# Fitting a helical minibinder to a DUF1579 protein

How can a helix grip a surface where greasy side chains lie among polar and charged ones? It has to cover the hydrophobic patches without stranding groups that need water or a hydrogen-bond partner. A site made mostly of strands poses this problem on our target, a DUF1579 domain-containing protein from a Verrucomicrobiales bacterium.

Target: MLGCAFAPQIQAQASLADRIAEAQAEWLIKSWEGDVDGSKVSLSFKWVIEGHVIASHFKGNNSESFSLIAVNPESGEVEQTGYNKDGKKNTGSWGPKDEMPFLKLTSKDGEGNSQTMGVGFRLIDENNLELQIFNVDANGTVADFSEFSLEMKSVKAKKKI

Starting 63-residue binder: MSEEAKEIIKSIKAKNMSFSELKEFLKAIMKNSKGKGKDKEKSIRSLAAFILILLFMGGSDVQ

Predicted structure:
């Protein structure tokens, strides 16, 4: 997964579904909710073209975006493109970081400057994840450790009792 | 929402910060929370992540 994850043979041969299965990341493709001091946030992933395109829907109080995730057939990268409630575009790429699914997301501010944020999805257990935020420097280098994080639960998560 | 969280959000709105300035502001708040208890540290860390995700993924407005 490390440097070899960018090898052309991986890019040439795998659908999005195959890549997710190979990364053992099928667990992510469902709905997640967080609660921060009484304010709710949700992030859902669902197949909209089975095996090839996932829709990602982020929603919070007075905040929303919708994105599509698919393999770019020329680069072999798993790319994300979406729009927020203000009509602003964001773009990103998915890959592994420390064996967790990782999104490097780029958006432009109102002055045309590009800003990039790393988002890691660490599975705590079957129904709980930790969403981790990483700094990404001007060269695109992701920090080794997250700076902030919040916990999210799957929407239908209940304790086994 | 706690009064402290409301004050942080109000300060962010009043300062009209760039994304880079916001990150530094939130890092400073995280540093100031150290030593005030594990529950406080976790609460502030979660609030900072929440603010950044709301702004970066979902739009320009925090609340």
């Amino acid at each position: 997964m490390l440097g070899c994850a960018f090898a052309p043979q991986i890019q040439a041969q795998a659908s999005l579904a195959d890549r997710i299965a190979e990364a053992q990341a099928e667990w992510l493709i469902k709905s997640w909710e967080g609660d921060v001091d009484g304010s709710k946030v949700s992030l859902s992933f669902k197949w909209v073209i089975e095996g090839h395109v996932i829709a990602s829907h982020f929603k919070g109080n007075n905040s929303e975006s919708f994105s599509l995730i698919a393999v770019n057939p020329e680069s072999g990268e798993v790319e994300q493109t979406g729009y927020n409630k203000d009509g602003k575009k964001n773009t990103g790429s998915w890959g592994p970081k420390d064996e967790m699914p990782f999104l490097k997301l780029t958006s432009k501010d109102g002055e045309g400057n590009s800003q990039t944020m790393g988002v890691g999805f660490r599975l705590i257990d079957e129904n709980n994840l930790e969403l981790q935020i990483f700094n990404v420097d001007a060269n695109g280098t992701v920090a080794d450790f997250s700076e902030f994080s919040l916990e999210m639960k799957s929407v239908k998560a209940k304790k086994k009792i | 929402m706690s009064e402290e969280a409301k004050e942080i959000i109000k300060s962010i709105k009043a300062k009209n910060m760039s994304f880079s300035e916001l990150k530094e502001f939130l890092k400073a708040i995280m540093k100031n929370s150290k030593g005030k208890g594990k529950d406080k540290e976790k609460s502030i860390r979660s609030l900072a992540a929440f603010i950044l995700i709301l702004l970066f993924m979902g739009g320009s407005d925090v609340q």

All structures and binding effects here come from computation, not experiment. Each design mutates the incumbent, the best binder so far, and mutations carry forward only when their design replaces it.

## Design 1

Problem: After S2A, is the binder predicted to bind more or less avidly?

Solution: Less avidly, it seems. Binder Ser2, in a loop, hydrogen-bonds to target Asp37. Alanine has no hydroxyl and keeps no lasting contact, probably releasing a tether.

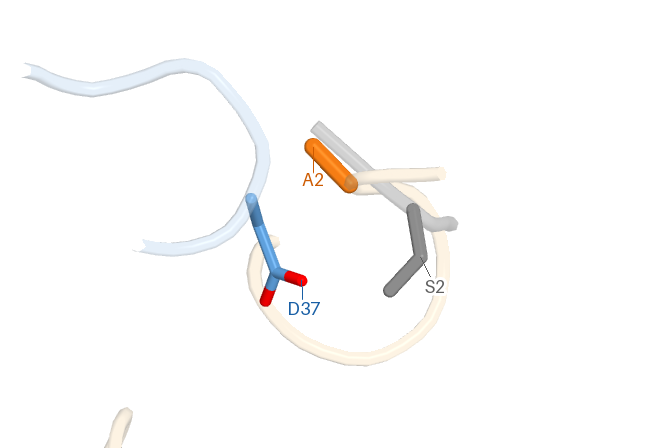
S2A beside target Asp37, with the old side chain gray, the new one orange and target residues blue. Dashes in these pictures mark polar contacts in a single prediction; the text goes by what most predictions agree on, which may be fewer bonds.

## Design 2

Problem: F56A: good idea or bad idea for binding?

Solution: Bad idea; predicted binding drops. Phe56, on binder helix 3, covers target Leu105 to Ser107 and Gln115 to Met117. Alanine gains a backbone hydrogen bond to Ser107 but packs against Met117 alone, suggesting that this patch needs bulk.

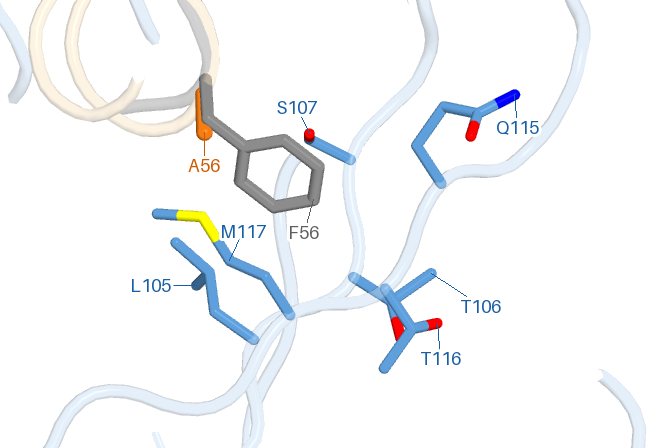
F56A with target Leu105, Ser107, Gln115 and Met117.

## Design 3

Problem: With F19Q, would you expect a stronger or weaker binder?

Solution: Weaker, as modelled. Phe19, on binder helix 2, rests on target Gln115. Glutamine keeps that contact and reaches target Asp109, but its amide may be a poor substitute for a broad ring.

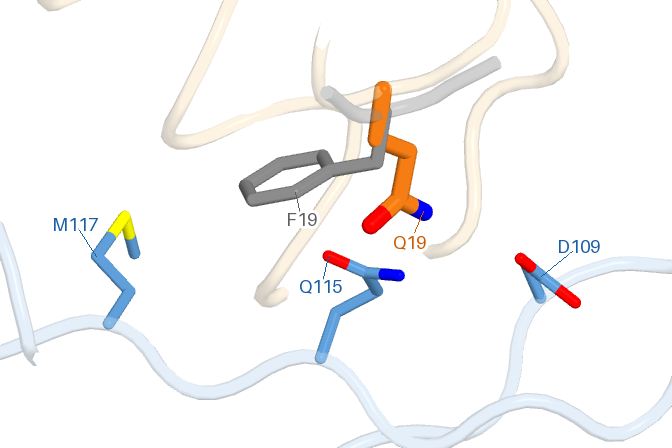
F19Q with target Asp109, Gln115 and Met117.

## Design 4

Problem: Rate F50L+G58S+G59Q: helps, hurts, or neutral?

Solution: Hurts, by prediction. Binder Leu50 no longer reaches target Ser39, and binder Ser58 loses glycine's backbone hydrogen bond with target Glu64. A new bond from binder Gln59 to target Ser107 apparently cannot compensate. No single mutation can be blamed.

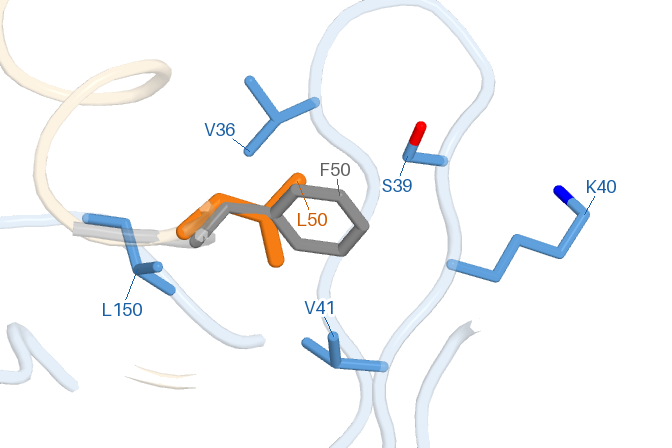
F50L with target Val36, Ser39 and Val41.

## Design 5

Problem: Is F19L predicted to outperform the incumbent?

Solution: No, it underperforms in the model. Binder Leu19 meets target Gln115 just as phenylalanine does, so the contacts leave this unexplained. Since glutamine also falls short, the ring's shape may matter.

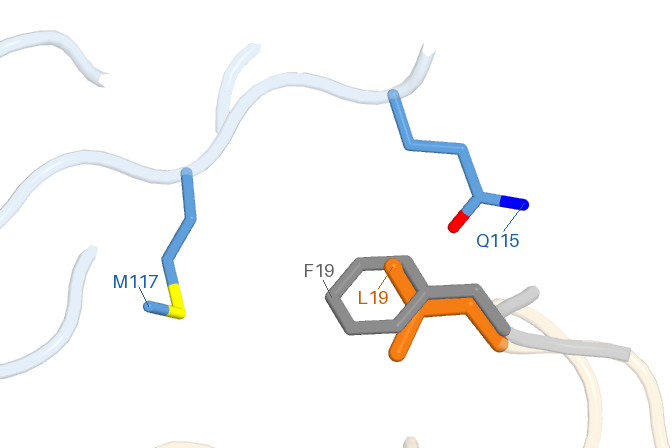
F19L with target Gln115 and Met117.

## Design 6

Problem: After M57E, is modelled binding more or less avid?

Solution: Less avid, it seems. Binder Met57 lies against target Phe58 and Leu105. Glutamate hydrogen-bonds to target Ser65 and Asn90 but leaves Leu105, and binder Gly58 loses its bond with target Glu64. Burying a charge probably costs more than the new bonds repay.

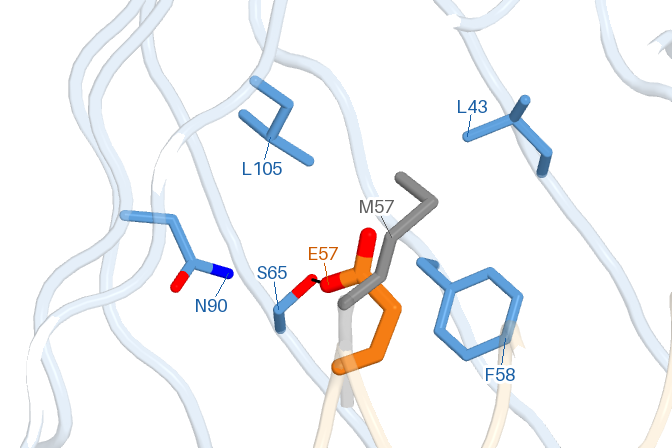
M57E with target Phe58, Ser65, Asn90 and Leu105.

## Design 7

Problem: L52K+L54Y+G59A: good idea or bad?

Solution: Bad idea; predicted binding drops sharply. In the incumbent, Leu52 touches target Phe148, and Leu54 touches target Phe58, Gly60 and Ser63. The variant cannot be placed reliably, so harm from added charge or bulk is only a guess.

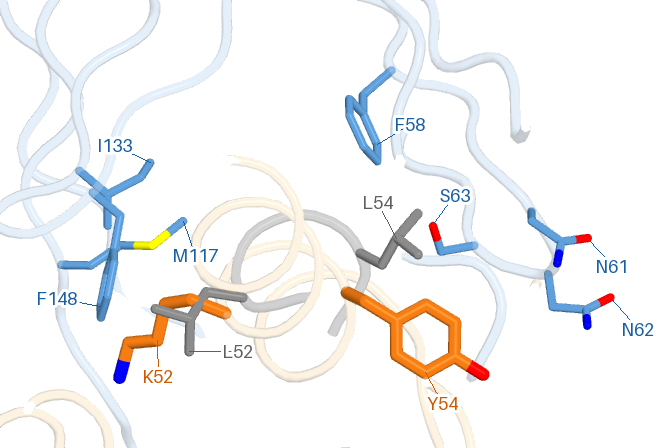
L54Y and L52K with target Phe58, Ser63 and Phe148.

## Design 8

Problem: Would you expect F19D+L26V+L52W to make a stronger or weaker binder?

Solution: Far weaker, as computed. Binder Leu26 and Leu52 normally flank target Phe148. Resizing both while putting a charge at binder position 19 may spoil the fit, but no trustworthy structure emerges to confirm it.

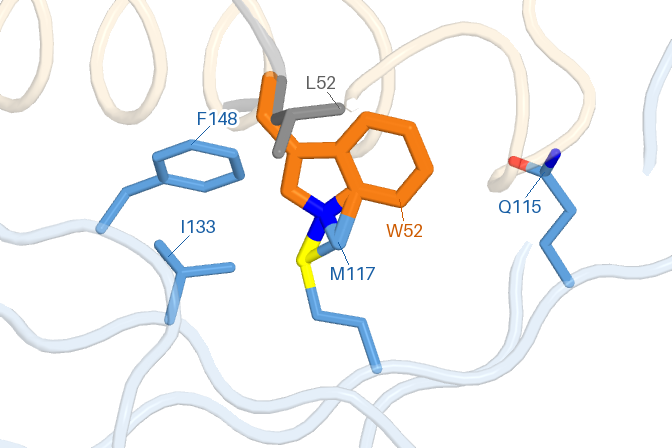
L52W with target Met117, Ile133 and Phe148.

## Design 9

Problem: Rate K23F: helps, hurts, or neutral?

Solution: Helps, by prediction. Lys23, on binder helix 2, only hydrogen-bonds to target Asn135. Phenylalanine spreads over target Ile133, Asn135, Glu147 and Phe148, while binder Phe19 gains target Met117. A ring likely suits this partly greasy patch better than a charge does. K23F becomes the incumbent.

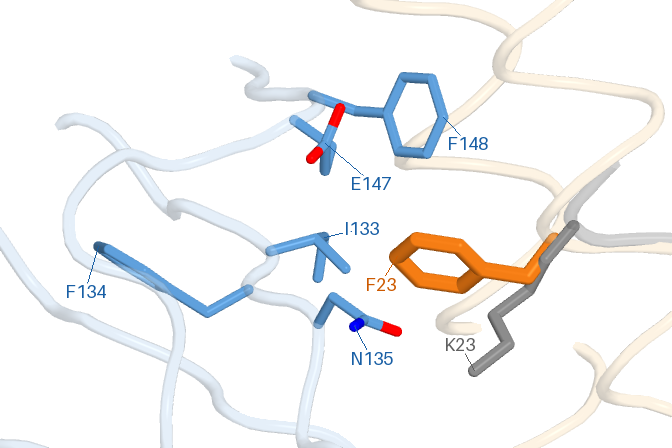
K23F with target Ile133, Asn135, Glu147 and Phe148.

## Design 10

Problem: Is Q63S predicted to outperform the incumbent?

Solution: No, they perform alike in the model. The binder's terminal Gln63 has no stable partner, whereas serine hydrogen-bonds to target Asn61 and Asn62. Such bonds may merely replace bonds to water. The incumbent stays.

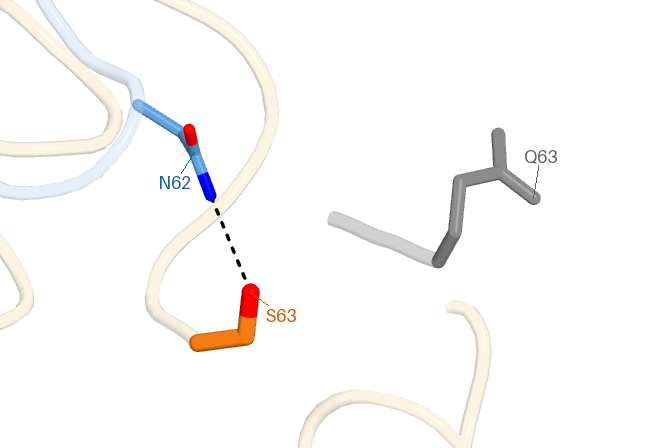
Q63S near target Asn62, with the old binder laid onto the new pose.

## Design 11

Problem: After M1K+A49Y+L54S, is predicted binding more or less avid?

Solution: Far less avid, it seems. Binder Ala49 sits against target Phe148, Ser149 and Leu150, where tyrosine may not fit, and serine offers less packing surface than binder Leu54. With no dependable placement, the cause remains open.

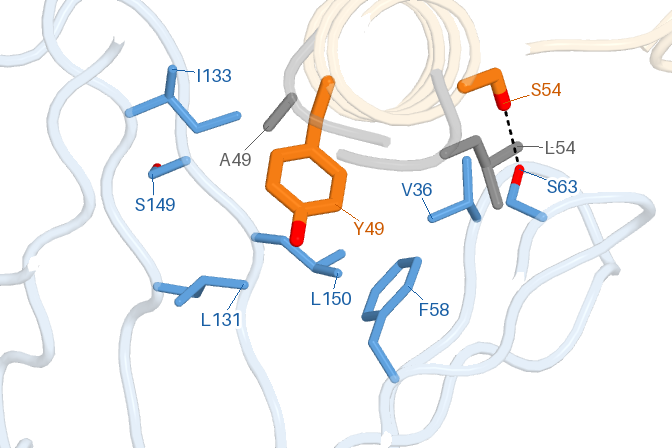
A49Y and L54S with target Phe58, Ser63, Ser149 and Leu150.

## Design 12

Problem: F19Y+L26I+R45M: good idea or bad?

Solution: Bad idea; computed binding falls steeply. The mutated residues keep most partners, though binder Tyr19 loses target Met117. Binder Ser46 also loses its backbone hydrogen bond with target Ser149, and binder Ala49 leaves target Leu150. Helix 3 may have shifted.

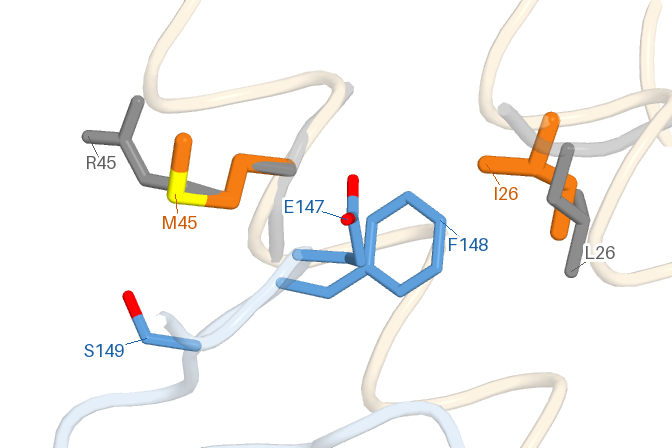
R45M and L26I with target Glu147, Phe148 and Ser149.

## Design 13

Problem: With S46I, would you expect a stronger or weaker binder?

Solution: Much weaker, as modelled. Binder Ile46 still touches target Val36, but the backbone bond with target Ser149 disappears, as does the salt bridge from binder Lys42 to target Glu151. The branched side chain plausibly pries helix 3 from this strand.

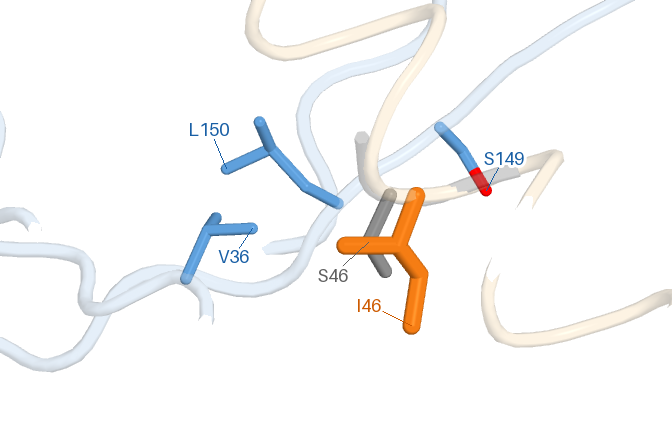
S46I with target Val36, Ser149 and Leu150.

## Design 14

Problem: Rate L47W+F50L+L54H: helps, hurts, or neutral?

Solution: Hurts, by prediction. Binder Trp47 adds a hydrogen bond to target Asp37, and binder Leu50 trades target Ser39 for Leu150. Binder His54 bonds to target Ser63 but gives up target Phe58 and Gly60. That lost packing may matter, though no mutation is isolated.

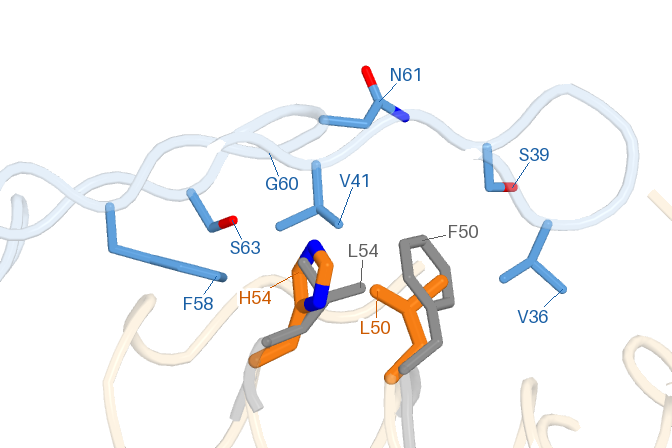
F50L and L54H with target Val36, Val41, Phe58 and Ser63.

## Design 15

Problem: Is G58N predicted to outperform the incumbent?

Solution: No, it underperforms in the model. Binder Gly58 only grazes the target at the end of helix 3. Asparagine hydrogen-bonds to target Ser63, but binder Leu54 loses its hold on that residue, suggesting little room for a side chain.

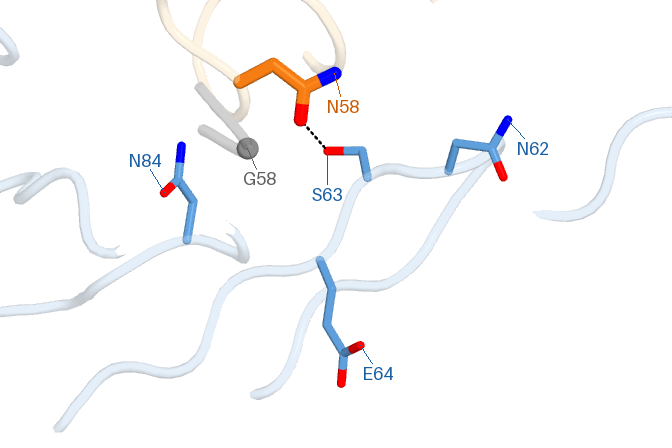
G58N near target Ser63 and Glu64, with the old binder laid onto the new pose.

## Design 16

Problem: After I53L+L54K+F56M, is predicted binding more or less avid?

Solution: More avid, it seems. Binder Leu53 keeps target Phe58 and Leu131 and adds Ile133. Binder Lys54 retains leucine's contacts, presumably through its hydrocarbon stem, and binder Met56 covers phenylalanine's patch, though a backbone bond to target Asn90 goes. Binder Leu52 also gains target Met117. The helix may seat more snugly, but the credit belongs to the set. All three join K23F in the incumbent.

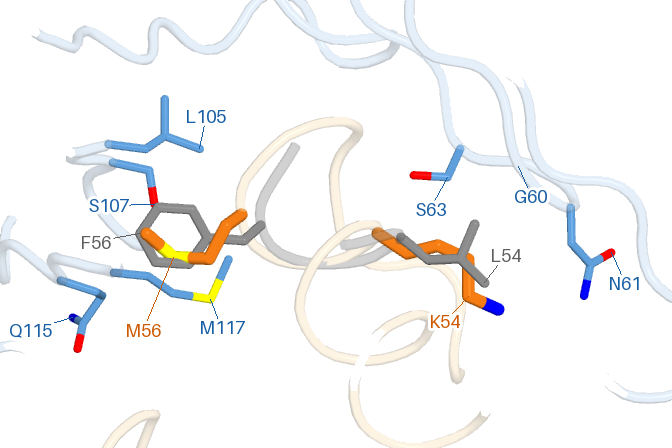
F56M and L54K with target Gly60, Ser63, Leu105 and Met117.

## Design 17

Problem: F50L alone: good idea or bad?

Solution: Neither, really. Predicted binding holds steady. Binder Leu50 keeps target Val36 and Val41 but loses Ser39, Gly60 and Asn61. The valines may be what counts, or a new bond from binder Lys54 to the target Asn61 backbone may compensate. The incumbent stays.

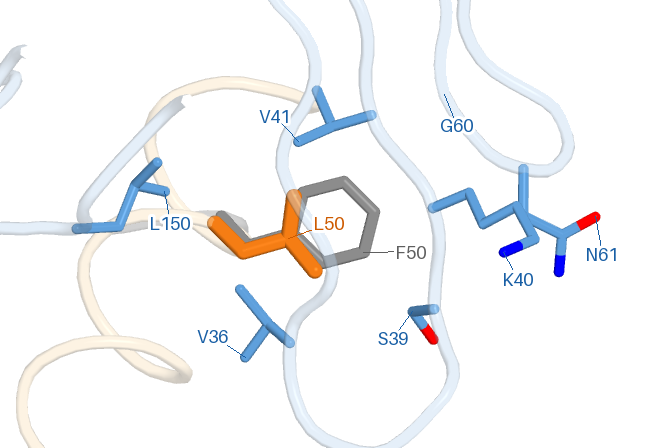
F50L with target Val36, Val41, Gly60 and Asn61.

## Design 18

Problem: Would you expect S46A+F50L+Q63S to make a stronger or weaker binder?

Solution: Neither; it is computed to be comparable. F50L and Q63S each look neutral alone. Binder Ala46, unlike isoleucine, preserves the backbone bond with target Ser149 and also touches target Leu150, so smallness probably matters more than the hydroxyl. The incumbent stays.

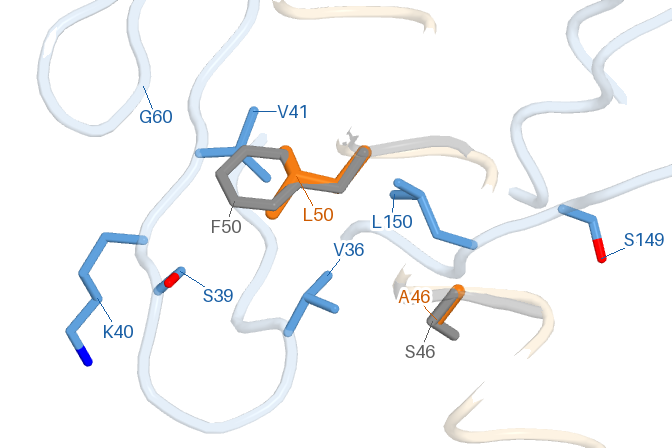
F50L and S46A with target Val36, Val41, Ser149 and Leu150.

## Design 19

Problem: Rate F19M+L47S+L52N: helps, hurts, or neutral?

Solution: Hurts badly, by prediction. In the incumbent, Phe19 and Leu52 share target Met117, and Leu47 covers target Val36. Making both leucines polar probably removes useful hydrophobic surface, but the variant's position is too uncertain to tell.

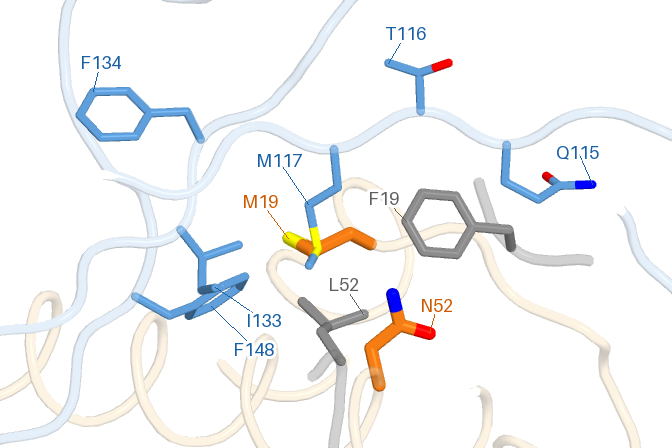
F19M and L52N near target Gln115, Met117 and Phe148, with the variant laid onto the earlier design's pose.

## What the predictions favor

The best design is design 16, carrying K23F+I53L+L54K+F56M. It is predicted to bind far better than the start, with a confidently modelled interface.

Final binder: MSEEAKEIIKSIKAKNMSFSELFEFLKAIMKNSKGKGKDKEKSIRSLAAFILLKLMMGGSDVQ

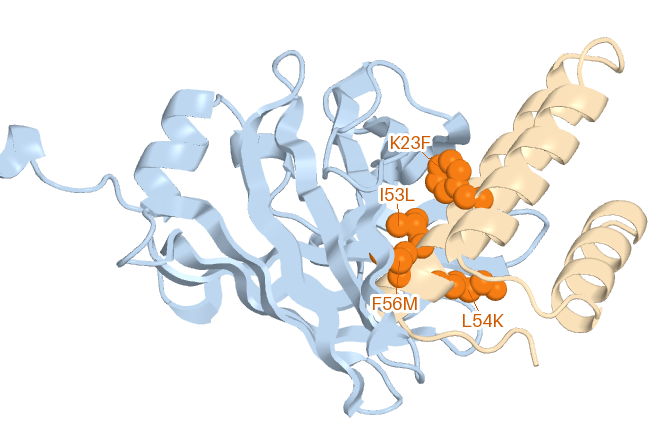
The final complex, with the target pale blue, the binder pale orange and side chains that differ from the start as orange spheres.

The predictions favor broad hydrophobic coverage from two helices. On binder helix 2, that means phenylalanine at positions 19 and 23, with Phe23, Leu26 and Met30 gathered around target Phe148. On binder helix 3, it means leucines at 52 and 53, a large nonpolar side chain at 56 and methionine at 57. Binder position 50 accepts phenylalanine or leucine, while the better designs have leucine or lysine at 54, reaching target Phe58.

Among polar contacts, they favor keeping binder Ser2 on target Asp37, and a small residue at binder position 46 so that its backbone can meet target Ser149. Binder Gly58 is best left alone, as is probably Ala49, although that evidence comes from a combined change.

The predictions argue against bulk at binder position 46, a negative charge at 57, truncation at 56 and, less certainly, any replacement of Leu52. They also discourage giving up existing packing for new hydrogen bonds.